This site on a bacterial sulfotransferase is rich in arginine and serine, and much of it is built from loops. A binder has to cover long, flexible, positively charged side chains and exposed backbone while compensating them for the water they lose. All structures and outcomes here are predicted by computation, and none has been measured.

The target: MPSFLQKLNGAALRRIDSVLQPMIWQARRATSWHRTLPSFIIVGAQKSGTTSLYDYLTEHPQLWPAYIKEVHFFDGGLSPKSNNFQKGEGWYRANFPLKSHIKTGEQTFEASPLYMFNPLVAQRIFNLIPQAKIIAILRNPTERAISHYFHERRYGRETLDIAEAIATEEKRLAPMWANQDYKNEIFIHLSYKSRGHYAEQLKRFLDYFPRENLLVLNAENLFQDPASVLQKVCQFIDIDSEYQFKNLRPRNIASNRISVASSVYKALDYYFEPHNHELYKLLGESFNW

The starting minibinder, 87 residues long: MSKLKQEVLDFFEESKEKYAERFKKLGYEVDTEFDDGEFVFYVVKVDKDGEPVEDPIYILTIKDPDSLEKVKKLMKENVEKVEKKLQ

Backbone model:
């Protein structure tokens, strides 16, 4: 018995999974019209704790996460070679649980951080799920931009140093905006400053959703006091807000990086100051960035 | 955060302390980051005011660690490679 299992290696196990996973997906596709839609969506921001928020929420017994983290339906996906939105509602529904499995008081959700930035997404969500609750978690846009830059540098999509990448961003993105080319890899991956324009992004959602269906969170609060933020979220989506999450360790976030010149921090802080003011005016509160 | 990821985070902080003096003798500051699910360990040359004078040298970057023992092995191997290059 154990000897034949010992002959299987990691490559053989991945090969078995590579056959089984497409079959599971096809079964989900075949049942898509018996599957629910999410009642709330975490739309962004990228590099602002959406992964942490998603991971915490998957622990809650009343919540069913999507089959794949970061569904990327409404933004069409991250690949320029395909468009998830064109795959239709049945494809989207296949990511969520069967209606028969959802008990009273339970909900399903997804988190796709590009949704907030892509100008087409708010209307697309509204057209399919007009009652959706929208959650955005926002990080100091200077820190978000720096985190984003290093991510793209490590993955080889950015080749400029940080000062030059930041300085040239508007020029790089101008054709993407002009042509509404929101599937372009430059728009998706090299938008360090532009993704920090939070007020204009949230206003697109407020064109379709009432303010009471929009929750805007401070990422620094999630990192420092996750229990308080998670209680807010549970209250917002009407699930048990007294649930005791198990892995609530405060997390240090990257800040004041010795690898980043102080002049870059100053330039970004100066750049974002009027954008942050506009956000605080929209929200009626300050995040003290 | 999973138990493994927390152990890796703790190990990166311990490694920062362990290697700090060795790299400082070579003219480099050591730092570690955990940001958006990625663990990063690097060194950077700074001037007397603490400003970076060159791009950082990444010693180890991990997103989905398999085990703490594999992470420890990679850290040791990569630190040794980078130290040798900087001498």
């Amino acid at each position: 018995m154990p000897s034949f299992l010992q002959k299987l290696n990691g490559a053989a196990l991945r090969r078995i999974d590579s056959v089984l996973q497409p079959m599971i997906w096809q079964a989900r596709r075949a049942t898509s019209w018996h599957r629910t839609l999410p009642s709330f969506i975490i739309v962004g921001a990228q590099k602002s704790g959406t992964t942490s928020l998603y991971d915490y929420l998957t622990e809650h017994p009343q919540l069913w996460p999507a089959y794949i983290k970061e569904v990327h339906f409404f933004d069409g996906g991250l690949s320029p070679k395909s468009n998830n939105f064109q795959k239709g509602e049945g494809w989207y529904r296949a990511n969520f649980p069967l209606k028969s499995h959802i008990k009273t008081g339970e909900q399903t959700f997804e988190a796709s951080p590009l949704y907030m930035f892509n100008p087409l997404v708010a209307q697309r969500i509204f057209n399919l799920i007009p009652q959706a609750k929208i959650i955005a978690i926002l990080r100091n846009p200077t820190e978000r931009a720096i985190s984003h830059y290093f991510h793209e540098r490590r993955y080889g999509r950015e080749t400029l140093d940080i000062a030059e990448a930041i300085a040239t961003e508007e020029k790089r993105l101008a054709p993407m905006w002009a042509n509404q080319d929101y599937k372009n890899e430059i728009f998706i991956h090299l938008s360090y400053k532009s993704r920090g324009h939070y007020a204009e992004q949230l206003k697109r959602f407020l064109d379709y959703f009432p303010r009471e269906n929009l929750l805007v969170l401070n990422a620094e609060n999630l990192f420092q006091d996750p229990a308080s933020v998670l209680q807010k979220v549970c209250q917002f989506i009407d699930i048990d807000s007294e649930y005791q999450f198990k892995n609530l360790r405060p997390r240090n976030i990257a800040s004041n990086r010795i690898s980043v010149a102080s002049s870059v921090y100053k330039a970004l802080d100066y750049y974002f100051e009027p954008h942050n003011h506009e956000l605080y005016k929209l929200l009626g509160e300050s995040f003290n960035w | 955060m999973s138990k493994l990821k927390q152990e890796v985070l703790d190990f990166f902080e311990e490694s920062k302390e362990k290697y700090a003096e060795r790299f400082k003798k070579l003219g480099y500051e050591v730092d570690t980051e955990f940001d958006d699910g990625e663990f990063v360990f690097y060194v950077v040359k700074v001037d007397k005011d603490g400003e970076p004078v060159e791009d950082p040298i990444y010693i180890l970057t991990i997103k989905d660690p398999d085990s703490l023992e594999k992470v420890k092995k990679l850290m040791k191997e990569n630190v040794e490679k980078v130290e040798k290059k900087l001498q």

Mutated residues always belong to the binder, and the partners they touch belong to the target.

## Trial 1: Position 55

Serine goes in place of the binder's Asp55, a loop residue salt-bridged to Arg153. The variant ranks about level with the starting design and is not kept. Serine only grazes Arg153 and Asp161, which suggests that the bridge contributes little.

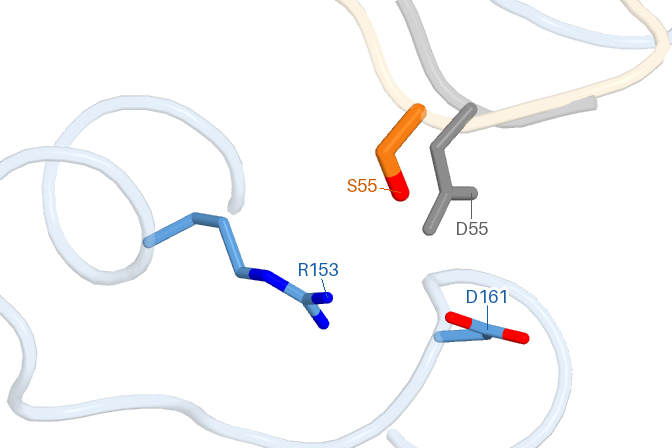
Serine (orange) in place of the binder's Asp55 (gray), with target residues Arg153 and Asp161 in blue. Dashes in these pictures mark polar contacts in a single prediction; the description keeps to bonds found in a majority of the models.

## Trial 2: Positions 36 and 42

This trial puts glutamine in place of Asp36, a loop residue paired with Lys47, and leucine in place of Tyr42, which rests against Ser259 from the second strand. Predicted binding is weaker. Gln36 trades the salt bridge for a hydrogen bond to Thr51, while Leu42 makes no lasting contact. Either loss could be responsible.

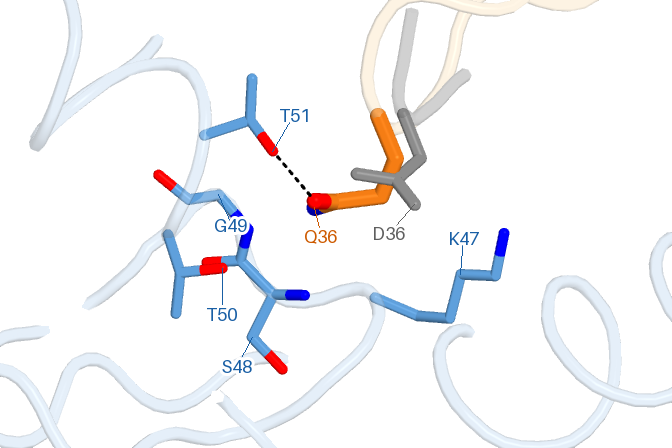
Glutamine in place of Asp36, with the target's Lys47 through Thr51.

## Trial 3: Position 6

In the first helix, leucine goes in place of Gln6, which lies against Arg249. The variant ranks better and becomes the best design so far. Leucine keeps the same partner, and its hydrocarbon probably suits arginine's aliphatic stem better than an amide does. The gain comes although the binder's Glu38 loses a hydrogen bond to Tyr155.

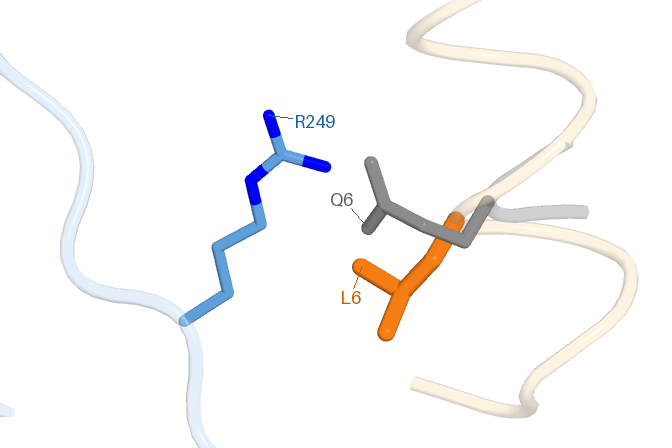
Leucine in place of Gln6, with the target's Arg249.

## Trial 4: Position 58

With Leu6 carried forward, histidine goes in place of Tyr58, which brushes Phe150 and Arg154 from the third strand. Predicted binding is essentially unchanged, so tyrosine stays. Histidine sits more snugly against both residues, but the binder's salt bridges to Arg257 disappear, perhaps cancelling any benefit.

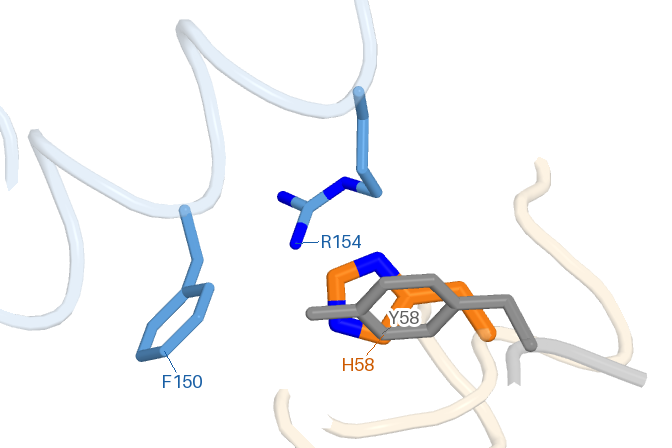
Histidine in place of Tyr58, with the target's Phe150 and Arg154.

## Trial 5: Positions 55 and 62

The binder gets glutamate in place of Asp55, the partner of Arg153, and alanine in place of Ile62, a third-strand residue with no persistent target contact. The predicted effect is negative. Glu55 preserves the bridge and Ala62 stays clear of the target, yet the binder shifts. Lost internal packing is one possibility, but these contacts do not explain the result.

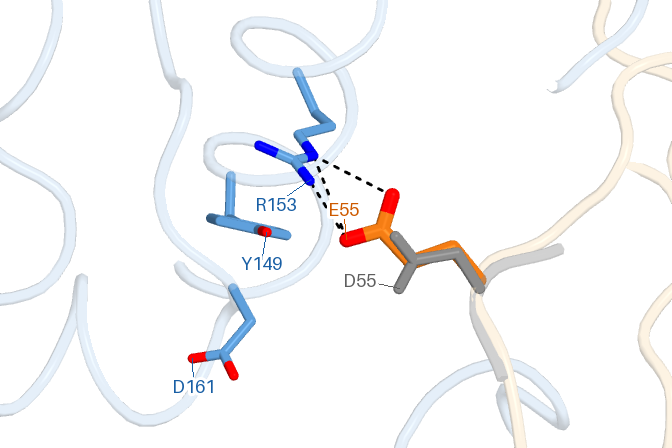
Glutamate in place of the binder's Asp55, with the target's Tyr149, Arg153 and Asp161.

## Trial 6: Positions 52 and 61

Tyrosine goes in place of Pro52, a loop residue nestled against Ser259, Val260 and Ala261, and alanine in place of Thr61, which skims Arg154 from the third strand. The variant ranks far worse. The binder moves, Tyr52 only just reaches Ser259, and Ala61 is out of contact. Proline's compact ring may be what fits this target loop, though neither mutation is tested alone.

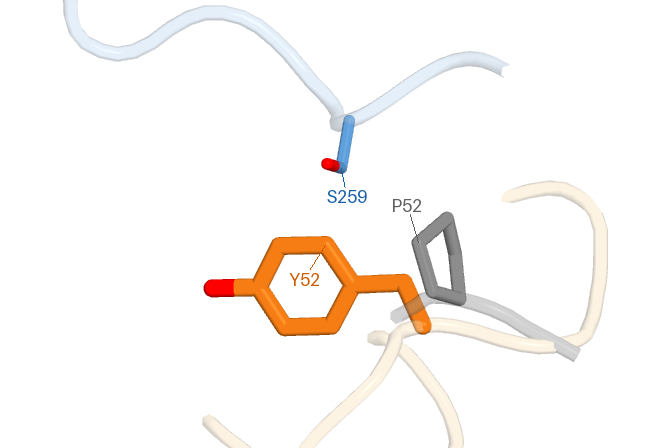
Tyrosine in place of Pro52, with the target's Ser259 and the old binder superposed on the new pose.

## Trial 7: Positions 9 and 34

The mutations are alanine in place of Leu9, a first-helix residue without a regular target partner, and threonine in place of Phe34, which leans on Arg251 from the first strand. Predicted binding is much weaker. Thr34 hydrogen-bonds to Arg251 and Ala9 grazes it, while salt bridges to Lys47 and Arg257 are lost. The new bonds apparently cannot compensate for removing two large hydrophobic side chains.

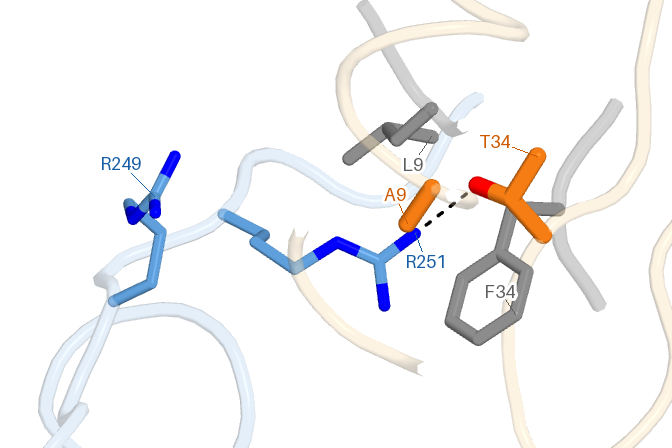
Threonine in place of Phe34 and alanine in place of Leu9, with the target's Arg249 and Arg251.

## Trial 8: Positions 38 and 58

Arginine goes in place of Glu38, salt-bridged to Arg154 from the second strand, and glutamate in place of Tyr58, lightly touching Phe150 and Arg154. The pair is computed to be strongly unfavorable. The binder can no longer be placed reliably, so there are no contacts to interpret. Repulsion between Arg38 and the target's Arg154 is plausible, but so is a cost from losing the ring at 58.

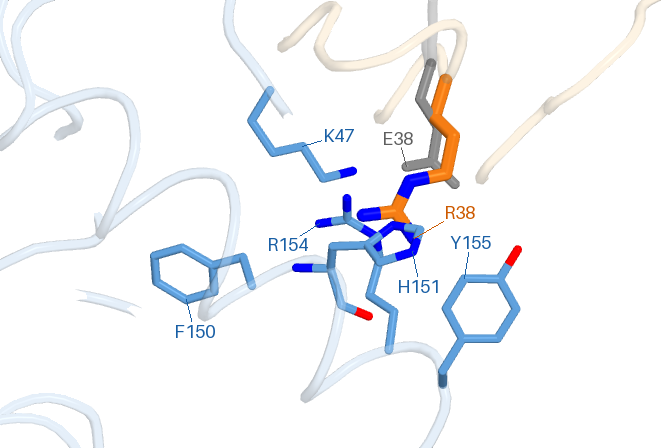
Arginine in place of Glu38, superposed on the earlier pose, with the target's Lys47, Phe150, His151, Arg154 and Tyr155.

## Trial 9: Positions 6 and 32

Tryptophan goes in place of Leu6, which rests on Arg249, and tyrosine in place of Thr32, a first-strand residue with no stable target contact. Predicted binding is stronger, making this the best design so far, and both mutations carry forward. Trp6 lies against Arg249 and Arg251 and hydrogen-bonds to the backbone of Asn247, while Tyr32 reaches Ala254. Both rings probably help by covering more of this loop, though their shares are not separated here.

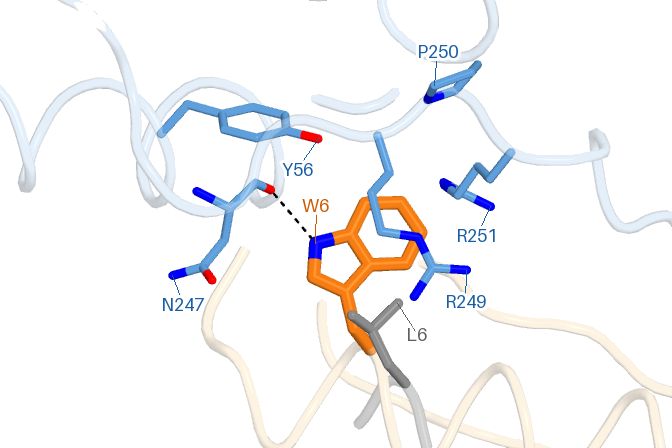
Tryptophan in place of Leu6, with the target's Tyr56, Asn247, Arg249, Pro250 and Arg251.

## Trial 10: Position 58

Serine goes in place of Tyr58, which now sits against Arg154. The variant ranks far below the best design so far. Serine makes no lasting contact. Since histidine is tolerated in the earlier background, the position seems to need a ring that can reach the arginine.

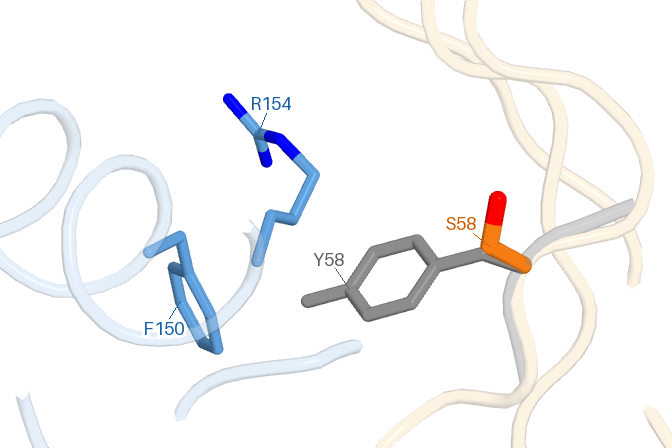
Serine in place of Tyr58, with the target's Phe150 and Arg154.

## Trial 11: Position 32

Asparagine goes in place of Tyr32, which covers Ala254. The predicted effect is strongly negative. Asn32 loses that contact, and the neighboring acids change partners. Neither threonine nor asparagine holds on to the target here, which argues that the large ring contributes in its own right.

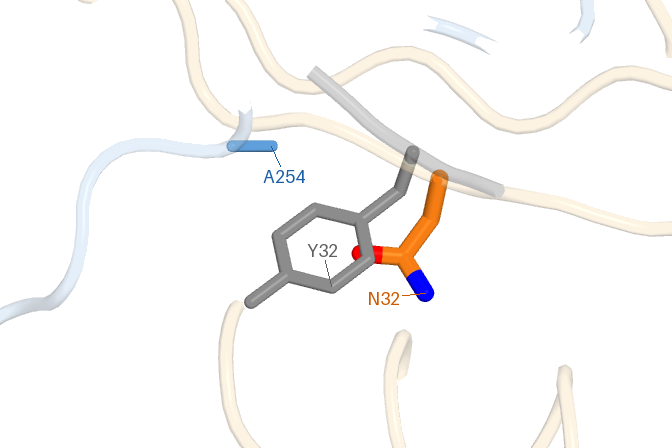
Asparagine in place of Tyr32, with the target's Ala254.

## Trial 12: Position 1

At the binder's amino terminus, glutamine goes in place of Met1, which has glancing contacts with Ser52, Tyr56, Asn247 and Arg251. The ranking hardly moves, and methionine is retained. Gln1 finds no regular partner, so those light touches appear dispensable.

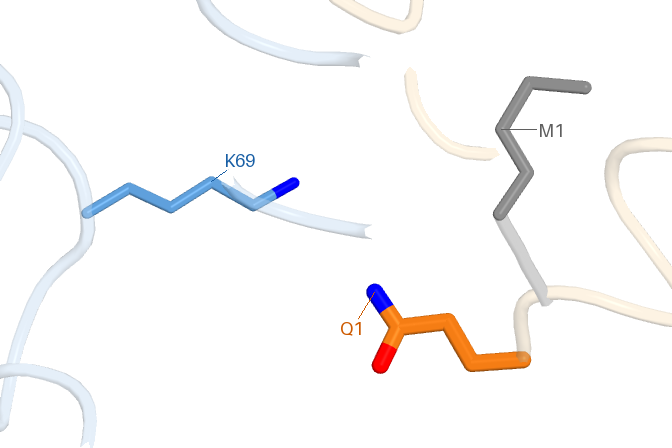
Glutamine in place of Met1, with the target's Lys69 and the old binder superposed on the new pose.

## Trial 13: Position 33

On the first strand, arginine goes in place of Glu33, which hydrogen-bonds to Ser147 and Asn256 and pairs with Arg154. Predicted binding is far weaker. Arg33 contacts Ala254 and hydrogen-bonds to Asn256 and Ser259, but the salt bridge is gone, and the binder's Tyr42 and Val44 come away from Ile258. Reversing the charge beside Arg154 is the likely cause.

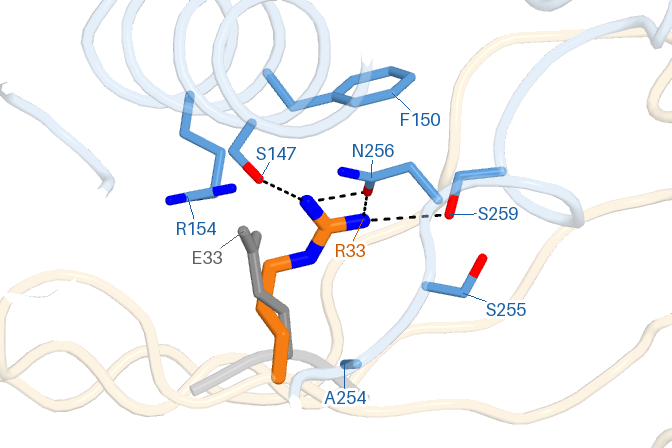
Arginine in place of Glu33, with target residues including Ser147, Arg154, Ala254, Asn256 and Ser259.

## Trial 14: Positions 3 and 42

Leucine goes in place of Lys3, which grazes Asn247 from the first helix, and methionine in place of Tyr42, now lying on Ile258 and hydrogen-bonded to the backbone of Ser255. The combination ranks worse. Leu3 keeps the faint contact, whereas Met42 loses both interactions and merely brushes Ser259, making it the likelier cause.

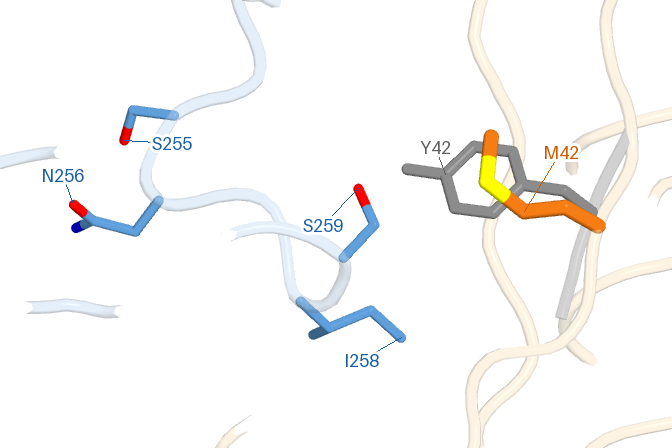
Methionine in place of Tyr42, with the target's Ser255, Asn256, Ile258 and Ser259.

## Trial 15: Positions 36 and 51

Asparagine goes in place of Asp36, hydrogen-bonded to Thr51 near the target's like-charged Glu70, and serine in place of Glu51, a loop residue bonded to the backbone and side chain of Ser262. Together they are computed to be very unfavorable. Asn36 keeps its hydrogen bond without the repulsion, while Ser51 loses hold of the target. That points to the missing Ser262 bonds, although losing the charge at 36 may also matter.

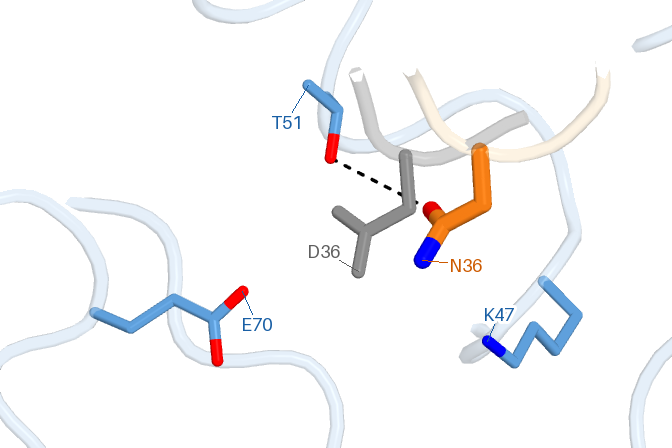
Asparagine in place of Asp36, with the target's Lys47, Thr51 and Glu70.

## Trial 16: Position 42

Leucine in place of Tyr42, the partner of Ser255 and Ile258, is now tried alone. Predicted binding is weaker. Leucine scarcely reaches Ile258, and its side chain cannot hydrogen-bond. Like methionine, it suggests that hydrophobicity alone cannot replace tyrosine's ring and hydroxyl.

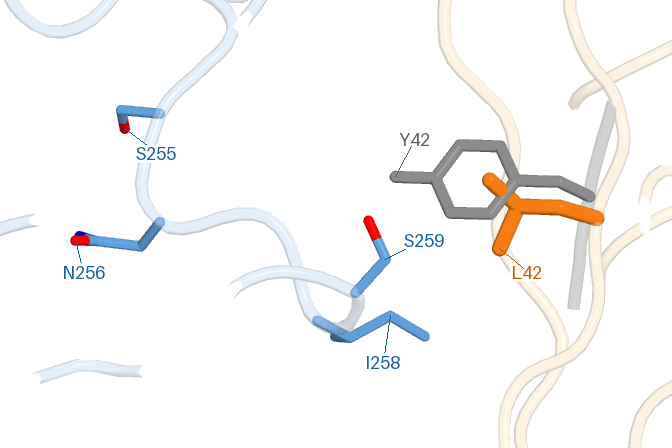
Leucine in place of Tyr42, with the target's Ser255, Asn256, Ile258 and Ser259.

## Trial 17: Positions 6 and 36

Aspartate goes in place of Trp6, which engages Asn247, Arg249 and Arg251, and tyrosine in place of Asp36, bonded to Thr51 near Glu70. The variant ranks worse. Asp6 forms a salt bridge and a backbone hydrogen bond with Arg251 but gives up the other two partners. Tyr36 leaves Thr51 and spreads over Lys47, Ser48, Gly49, Arg139 and Phe223. These contacts may not repay the loss of the indole, though either mutation could be responsible.

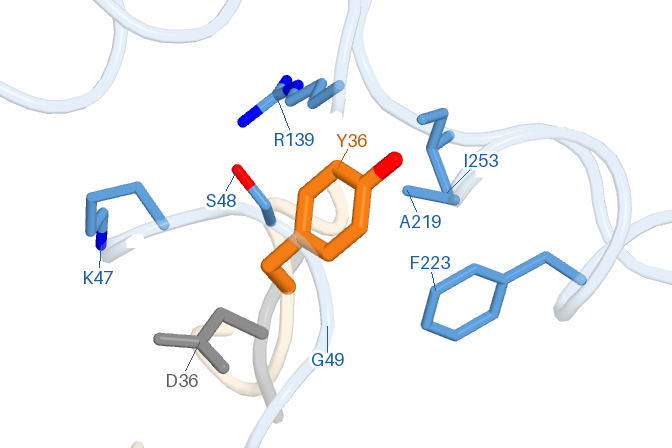
Tyrosine in place of Asp36, with target residues including Lys47, Arg139 and Phe223, and the old binder superposed on the new pose.

## What the target wants

The overall best design comes from trial 9, with tryptophan in place of the original Gln6 and tyrosine in place of Thr32. It ranks far better than the start, and its interface is predicted with confidence.

Its sequence: MSKLKWEVLDFFEESKEKYAERFKKLGYEVDYEFDDGEFVFYVVKVDKDGEPVEDPIYILTIKDPDSLEKVKKLMKENVEKVEKKLQ

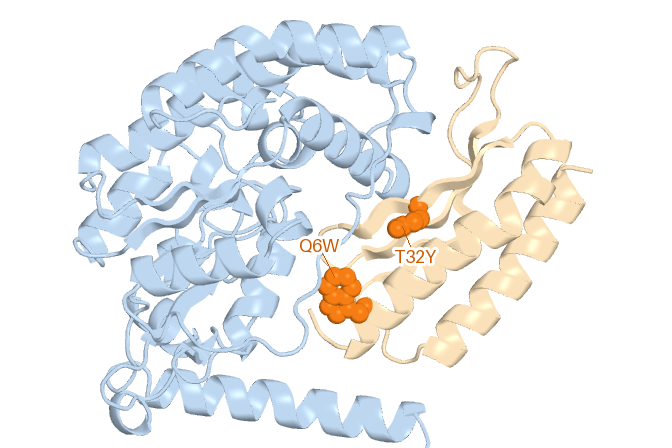
The final complex, with the target pale blue, the binder pale orange, and the mutated Trp6 and Tyr32 as orange spheres.

Polar as the site is, the predictions favor aromatic side chains on the binder: tryptophan at 6 against Arg249 and Arg251, tyrosine at 32 over Ala254, tyrosine at 42 reaching Ser255 and Ile258, and a ring at 58 beside Arg154. They also favor an acid at 33, paired with Arg154. The binder's Phe34, Glu38, Glu51 and Pro52 look worth keeping too, though that evidence comes only from paired mutations.

Binder positions 1 and 55 appear more forgiving. What the predictions disfavor is replacing the interface rings with small polar or aliphatic side chains, or bringing positive charge toward the target's Arg154, even when the new residue makes hydrogen bonds of its own.